A binder for this site on a bacterial YlxR domain-containing protein faces a mixed surface: leucine, valine and tryptophan lie among charged and polar side chains, spread over helices and loops. The chemical problem is to cover the greasy groups while leaving the polar ones with a partner or access to water.

The target sequence is: MKRGHSPQRTCLGCGARDDQSALLRLVLQGGGELSIDRRGKGRGGYLHKQEGCWQAFLRRKSLSRAFRAEIRRAARERLVLVLGEKGW

The starting binder, a nanobody, is: QLQLVESGGGLVQAGGSMRLSCAASGSIEYYRMGWHRQAPGKQRELVAAILASVSAYDDSVKGRFTISRDNTKNTVYLQMNSLKVEDTAVYYCARTTVENGRAITYWGQGTQVTVSS

Structure prediction before any mutation:
Amino acid sequence: MKRGHSPQRTCLGCGARDDQSALLRLVLQGGGELSIDRRGKGRGGYLHKQEGCWQAFLRRKSLSRAFRAEIRRAARERLVLVLGEKGW
Amino acid sequence: QLQLVESGGGLVQAGGSMRLSCAASGSIEYYRMGWHRQAPGKQRELVAAILASVSAYDDSVKGRFTISRDNTKNTVYLQMNSLKVEDTAVYYCARTTVENGRAITYWGQGTQVTVSS
């Protein structure tokens, strides 16, 4: 019998797999902004709660495969700016 | 070891302007940099933050203060215009990172800004 366990997801920063519960879920909002949203509709991306993963995420050339849409660099930058202002 | 050194503080009349500088001993390009202030008898509070091309401000300073950076000099600036007596505080440069879900902040020594009426 399987225990209650989070699905495994890949971090958009470091590329490692981890439990979904250990990751921040990103959702692309209307207007092209990213937000943290556990239950939002649409395709989600995931990030560790770790500066190194956020740095790698900011440096990636494209996220279009993960979100099926182009993500502007400024939208990524705004997300990470907000993440640094909050505890997780 | 990251070092942050503030400069540019001093005494200024209300309505005046002042520019603070923060020289970092390492790269700032993809790091969250910020200015905080601590007024007498109050807790230290965030004033402005910058990451790459985007910035954010506390409502009390929007339209009056501008954070900027020069990556080639590893320096962050705070341009303060239309200063008020309420802006009197020690201003601190900071770099904030998150490790294992926990925020870690590296602080400079602070520079005093005093706004006289």
């Amino acid at each position: 019998m399987k225990r209650g366990h989070s699905p495994q997801r890949t971090c958009l920063g470091c590329g490692a797999r981890d439990d979904q519960s250990a990751l921040l879920r990103l959702v692309l909002q209307g207007g092209g902004e990213l937000s943290i949203d556990r239950r939002g509709k649409g395709r989600g991306g995931y990030l560790h709660k770790q500066e190194g993963c956020w740095q790698a995420f900011l440096r990636r050339k494209s996220l279009s495969r993960a979100f099926r849409a182009e993500i502007r660099r400024a939208a990524r930058e705004r997300l990470v700016l907000v993440l640094g202002e909050k505890g997780w | 070891q990251l070092q942050l050194v503030e400069s540019g503080g001093g005494l200024v009349q209300a309505g005046g302007s002042m520019r603070l500088s923060c020289a970092a001993s390492g790269s700032i390009e993809y790091y969250r940099m910020g200015w905080h202030r601590q007024a007498p008898g109050k807790q230290r509070e965030l004033v402005a933050a910058i990451l790459a091309s985007v910035s954010a401000y506390d409502d009390s300073v929007k339209g009056r203060f501008t954070i900027s950076r020069d990556n080639t000099k590893n320096t962050v600036y705070l341009q303060m215009n239309s200063l008020k007596v309420e802006d009197t505080a020690v201003y601190y440069c900071a770099r904030t990172t998150v490790e294992n879900g926990r925020a870690i902040t590296y602080w400079g020594q602070g520079t005093q800004v005093t706004v006289s009426s």

All structures and binding effects described here are computed, and none has been measured. Residues are numbered sequentially along each chain, not by an antibody scheme. Each design edits the current lead, initially the starting nanobody, and is compared with it.

What does Tyr30Thr do in CDR1, the first binding loop? The design is predicted to bind worse and is set aside. Tyr30 lies against the target's Gln55, Leu58 and Arg59. Threonine keeps the backbone hydrogen bond to Gln55 but loses that packing, probably because it lacks the ring's reach and broad face.

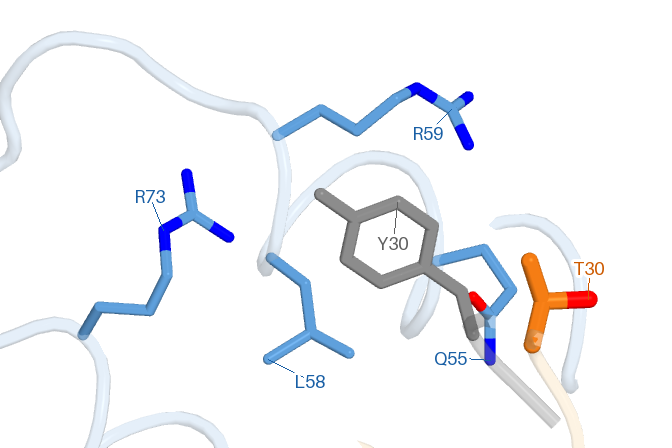
Tyr30Thr is shown with the old side chain gray, the new one orange, and target Gln55, Leu58, Arg59 and Arg73 blue. In every panel, a dashed line is a polar contact in that particular model; the text goes by what most predictions agree on, which may be fewer bonds.

How does Thr97Val fare in CDR3? Predicted affinity is higher, and this design becomes the current lead. Both side chains rest on target Glu51, so a methyl in place of the hydroxyl may better suit that residue's carbon stem. Elsewhere, binder Tyr31 gains packing on target Gln55 and binder Asn100 a hydrogen bond to target Gln50, while Tyr30 loses its backbone bond.

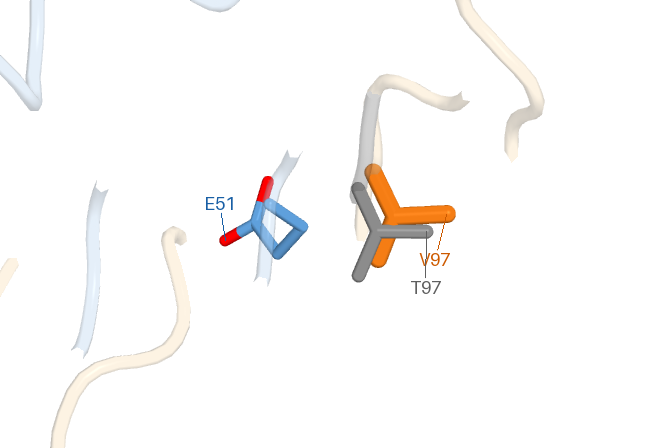
Thr97Val is shown beside target Glu51.

What follows from Leu51Ser + Ala56Asp in CDR2? The pair is predicted to be very damaging and is dropped. Leu51 nestles among target Leu58, Glu77, Val80 and Leu81, whereas Ala56 only grazes Leu81. The variant cannot be placed reliably on the target, so its contacts are unknown. Lost hydrophobic packing, the added charge or both could be responsible.

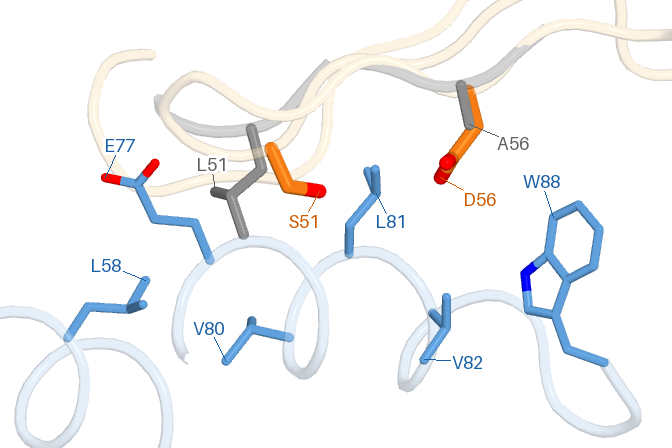
Leu51Ser + Ala56Asp is overlaid on the earlier pose, with target Leu58, Glu77, Val80, Leu81, Val82 and Trp88.

What about Ala52Leu, also in CDR2? It is predicted to bind far better and is carried forward. Alanine touches only target Glu77, while leucine also reaches Leu58, plausibly extending the hydrophobic patch beside binder Leu51. Binder Arg32 gains packing on target Val80, and the hydrogen bond to target Gln50 passes from binder Asn100 to Glu99.

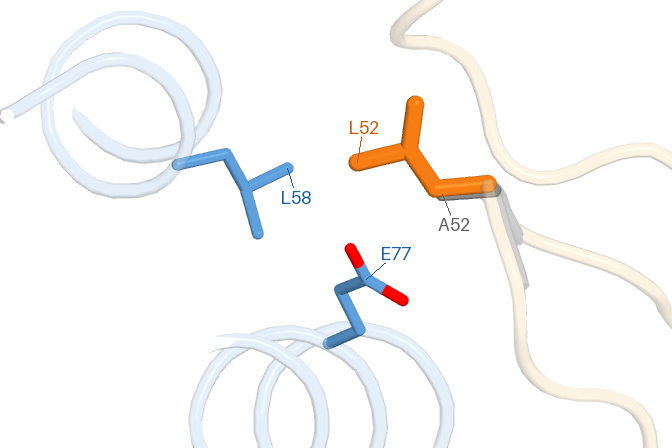
Ala52Leu is shown with target Leu58 and Glu77.

What does Ala56Asp do alone? It is predicted to be tolerated, with no real gain, so the current lead stays. Alanine skims target Leu81 and Glu85. Aspartate puts a like charge near Glu85, and binder Val98 loses a backbone hydrogen bond to target Glu51, yet neither seems costly. This points to Leu51Ser as the likelier culprit in the earlier pair, although the background now includes Leu52.

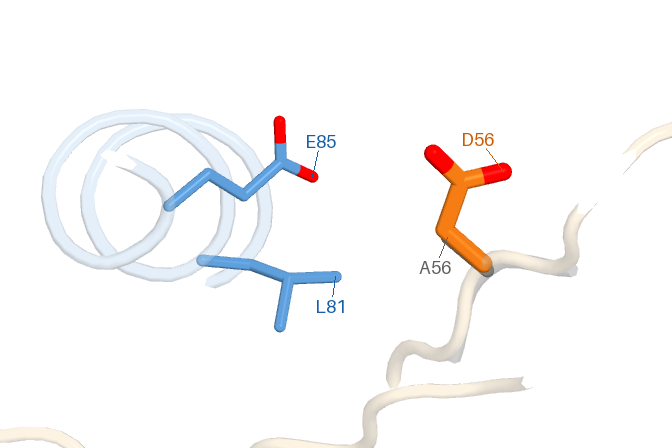
Ala56Asp is shown near target Leu81 and Glu85.

How does Tyr30Lys compare? Predicted affinity is far lower, and tyrosine stays. In the current lead, the ring covers target Gln55, Leu58 and Arg59, and the backbone bond to Gln55 is present again. No dependable arrangement emerges with lysine. It removes the aromatic surface and could bring positive charge close to Arg59, either of which might hurt.

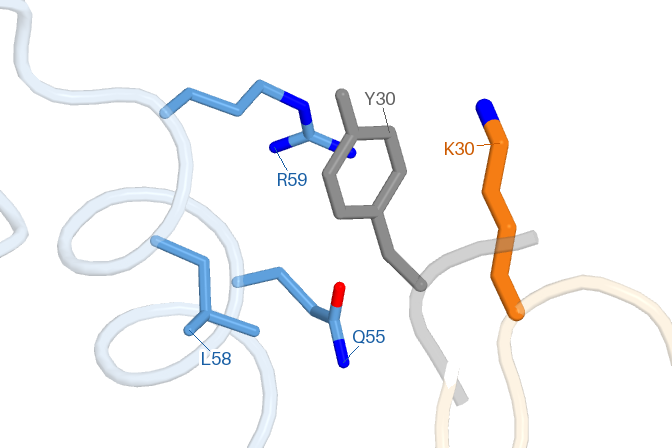
Tyr30Lys is shown with target Gln55, Leu58 and Arg59.

What happens with Thr105Val in CDR3? Predicted binding is about the same, and the edit is not kept. Neither side chain makes lasting contact with the target, which may be why the swap that helps at position 97 does little here.

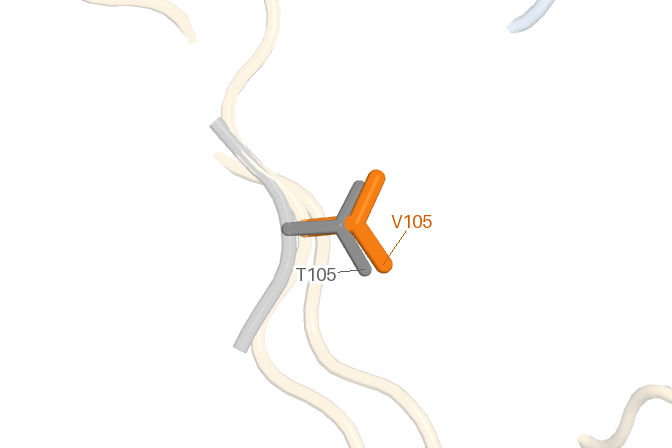
Thr105Val is shown with no target residue near enough to draw.

Where does Tyr30Asn + Val98Thr leave the binder? The predicted effect is strongly negative, so neither edit is adopted. Asn30 holds the backbone bond to target Gln55 but gives up the ring's packing, and binder Tyr31 also loses its contact with Gln55. In CDR3, Thr98 preserves valine's backbone bonds to target Glu51 and its packing on Lys49 and Trp54, and adds Trp88. The lost contacts implicate position 30, but this design cannot separate the edits.

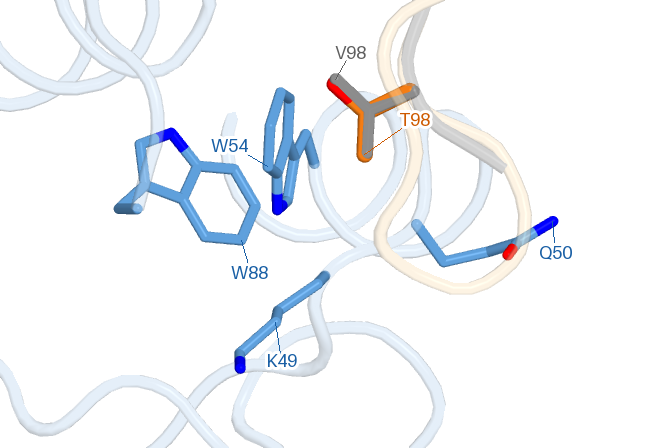
Val98Thr is shown among target Lys49, Gln50, Trp54 and Trp88.

What comes of Leu52Ser + Val98Gln? The design is predicted to bind far worse and is discarded. Ser52 hydrogen-bonds to target Glu77 but no longer reaches Leu58. Nearby, binder Ser53 loses its backbone bond to Glu77, and binder Val54 its packing on target Leu81. Gln98 retains valine's contacts and adds target Gln50. A loosened CDR2 is a reasonable explanation, though a cost from glutamine remains possible.

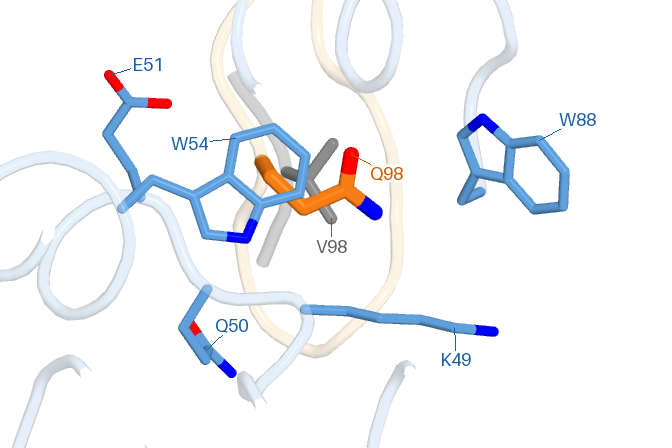
Val98Gln is shown with target Lys49, Gln50, Glu51, Trp54 and Trp88.

How does the site respond to Val54Trp + Gly101Trp? Predicted affinity is much lower, and the current lead stands. Val54 in CDR2 fits against target Ala74, Glu77, Arg78 and Leu81, while Gly101 in CDR3 bonds backbone to backbone with target Lys49. The variant has no trustworthy modelled position. Tryptophan could crowd the first site or distort the loop at the second.

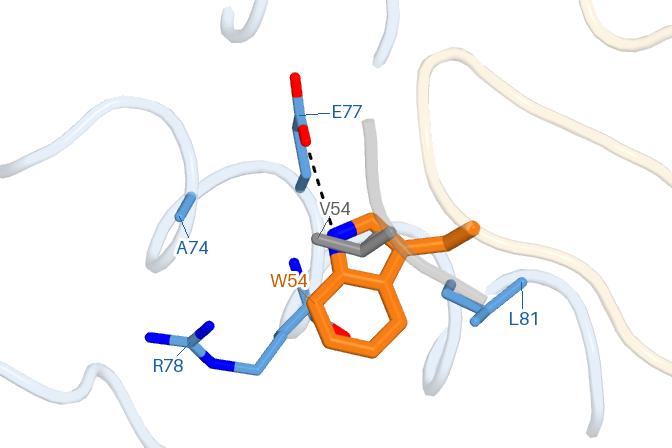
Val54Trp is shown against target Ala74, Glu77, Arg78 and Leu81.

What is the effect of Tyr30His? It is predicted to be very damaging and is not retained. The backbone bond to target Gln55 survives, but packing on Gln55, Leu58 and Arg59 disappears, as does a backbone bond from binder Val98 to target Glu51. Histidine is aromatic, yet its smaller, more polar ring apparently cannot stand in for tyrosine's.

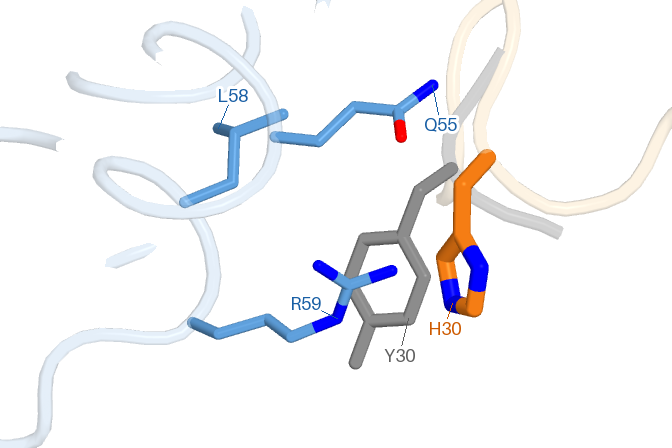
Tyr30His is shown beside target Gln55, Leu58 and Arg59.

How does Arg32Asn + Leu51His turn out? It is predicted to bind far worse, leaving the current lead in place. Arg32 in CDR1 forms a salt bridge with target Glu51 and lies along Trp54, Val80, Leu81 and Gly84, while Leu51 occupies its largely hydrophobic patch. The variant's placement is too uncertain to assign contacts, and either replacement could account for the drop.

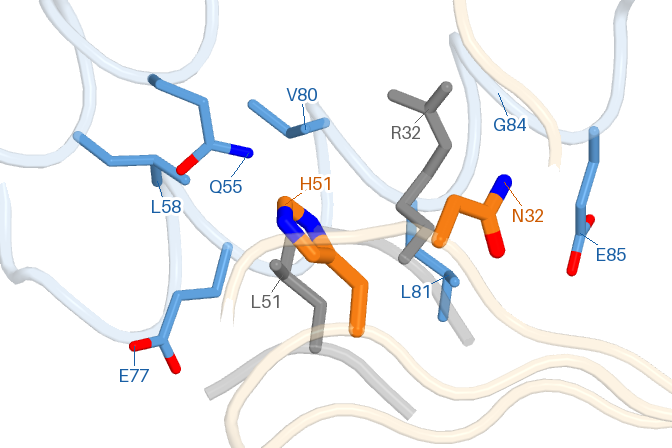
Arg32Asn + Leu51His is shown with target Gln55, Leu58, Glu77, Val80, Leu81, Gly84 and Glu85.

What does Thr96Gln + Ala103Lys do in CDR3? The pair is predicted to be advantageous, and both edits enter the current lead. Ala103 has no stable contact, whereas lysine reaches target Trp88, whose ring can suit a long, positively charged side chain. Gln96 brushes target Glu51 and Gly84, as threonine does, and now Glu85 too. Binder Val98 also gains packing on target Gln50 and Glu51. Neither edit can be credited alone.

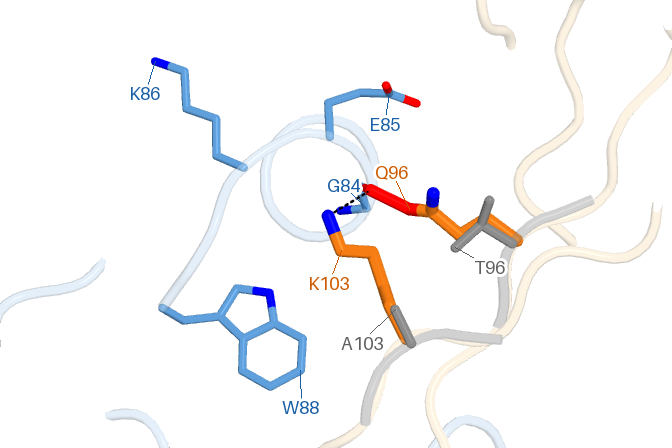
Thr96Gln + Ala103Lys is shown near target Gly84, Glu85, Lys86 and Trp88.

What about Arg32Ser? Predicted affinity is essentially unchanged, and arginine stays. Serine gives up the salt bridge to target Glu51 and arginine's packing, merely grazing Leu81. New contacts may compensate: binder Ala49 settles on target Leu81 and Glu85, and binder Lys103 hydrogen-bonds to the Glu85 backbone. This casts suspicion on Leu51His in the earlier pair, though serine is not asparagine and the background differs.

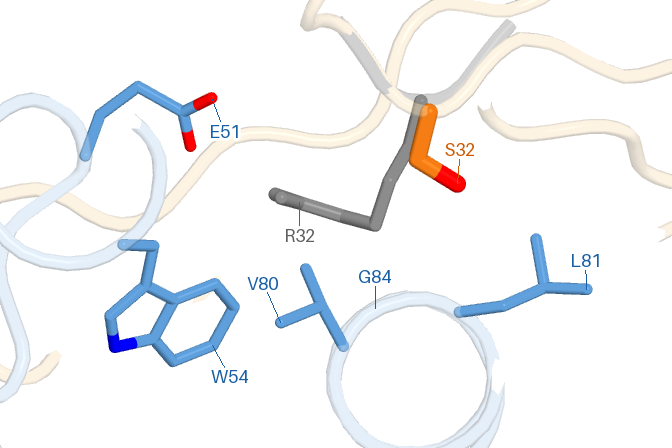
Arg32Ser is shown with target Glu51, Trp54, Val80, Leu81 and Gly84.

How does Glu99Asp fare in CDR3? The predicted effect is neutral, so the edit is left out. Glutamate only skirts target Lys49, Gln50 and Glu51 in the current lead. The shorter aspartate hydrogen-bonds to Gln50, but such a bond may do little more than replace one with water.

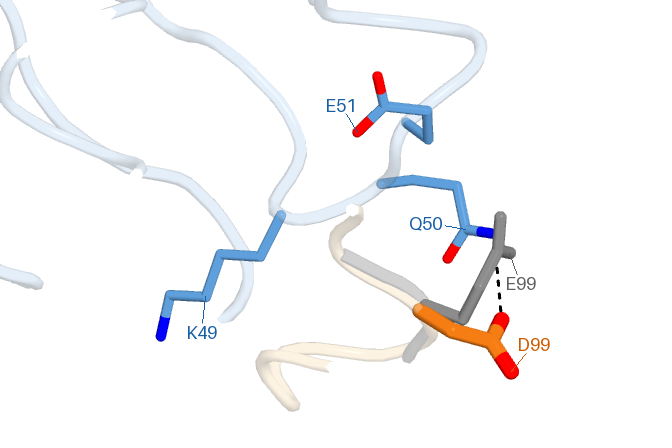
Glu99Asp is shown beside target Lys49, Gln50 and Glu51.

What does Tyr30Asn do by itself? It is predicted to bind far worse and is rejected. The backbone bond to target Gln55 again persists, while the ring's packing and binder Tyr31's contact with Gln55 vanish. This edit could therefore explain the result of Tyr30Asn + Val98Thr, although that does not show Thr98 to be harmless.

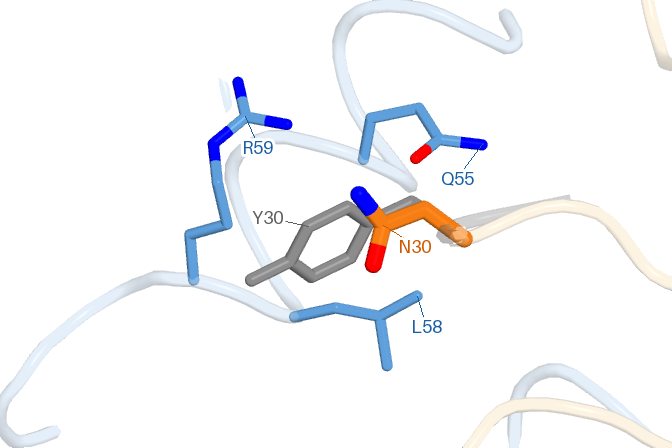
Tyr30Asn is shown with target Gln55, Leu58 and Arg59.

What follows from Ile50Phe + Gln96Thr? Predicted affinity is lower, and the current lead is kept. Either side chain at CDR2 position 50 scarcely meets target Leu81, and either at 96 only brushes target Glu51, Gly84 and Glu85, so direct contacts do not explain the result. The cost may be indirect: binder Tyr30 loses target Leu58, and binder Val98 loses packing on target Gln50 and Glu51. That Val98 packing comes and goes with Gln96, but no design isolates the link.

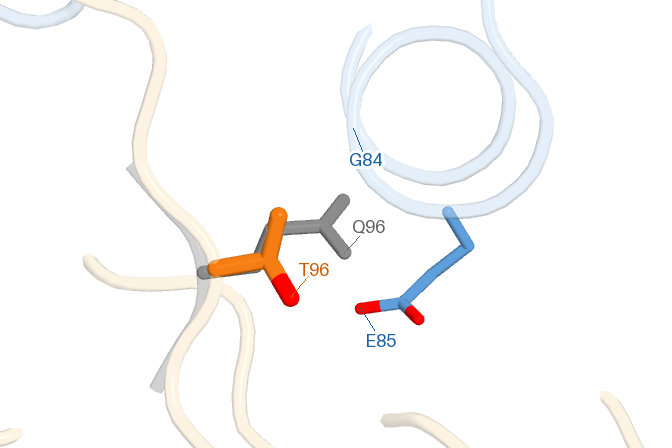
Gln96Thr is shown near target Gly84 and Glu85.

The best design overall carries Ala52Leu + Thr96Gln + Thr97Val + Ala103Lys. It is predicted to bind far better than the starting nanobody, with a confidently modelled interface.

Its sequence is: QLQLVESGGGLVQAGGSMRLSCAASGSIEYYRMGWHRQAPGKQRELVAAILLSVSAYDDSVKGRFTISRDNTKNTVYLQMNSLKVEDTAVYYCARQVVENGRKITYWGQGTQVTVSS

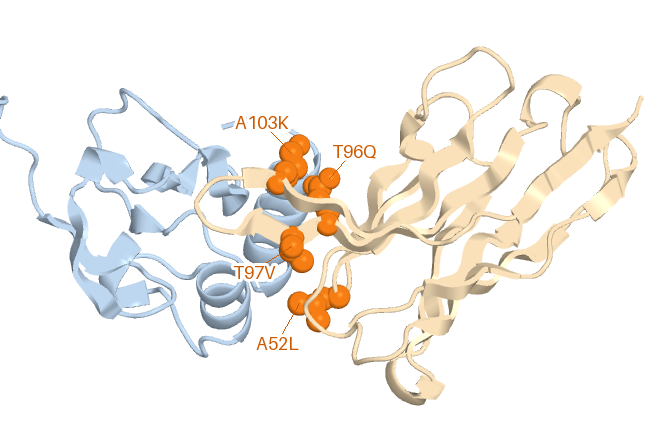
The final complex is shown with the target pale blue, the binder pale orange and the side chains that differ from the start as orange spheres.

For this target, the predictions favor broad packing by CDR1 and CDR2. Binder position 30 is best as tyrosine, lying over target Gln55, Leu58 and Arg59. Leucine at 52 extends to target Leu58, and leucine at 51 covers Leu58, Val80 and Leu81, though the evidence for 51 comes from paired edits. Binder Ser53 hydrogen-bonds to target Glu77, with the compact Val54 packed alongside.

In CDR3, the predictions favor valine at 97 against target Glu51, and Gln96 together with a Lys103 that reaches target Trp88. Binder Val98 and Gly101 supply backbone bonds to target Glu51 and Lys49. The salt bridge from binder Arg32 appears replaceable, and the single edits tried at 56, 99 and 105 make little predicted difference. The changes to avoid are smaller or charged replacements for Tyr30 and, on the evidence of pairs, polar residues at 51 or 52 and tryptophans at 54 and 101 together.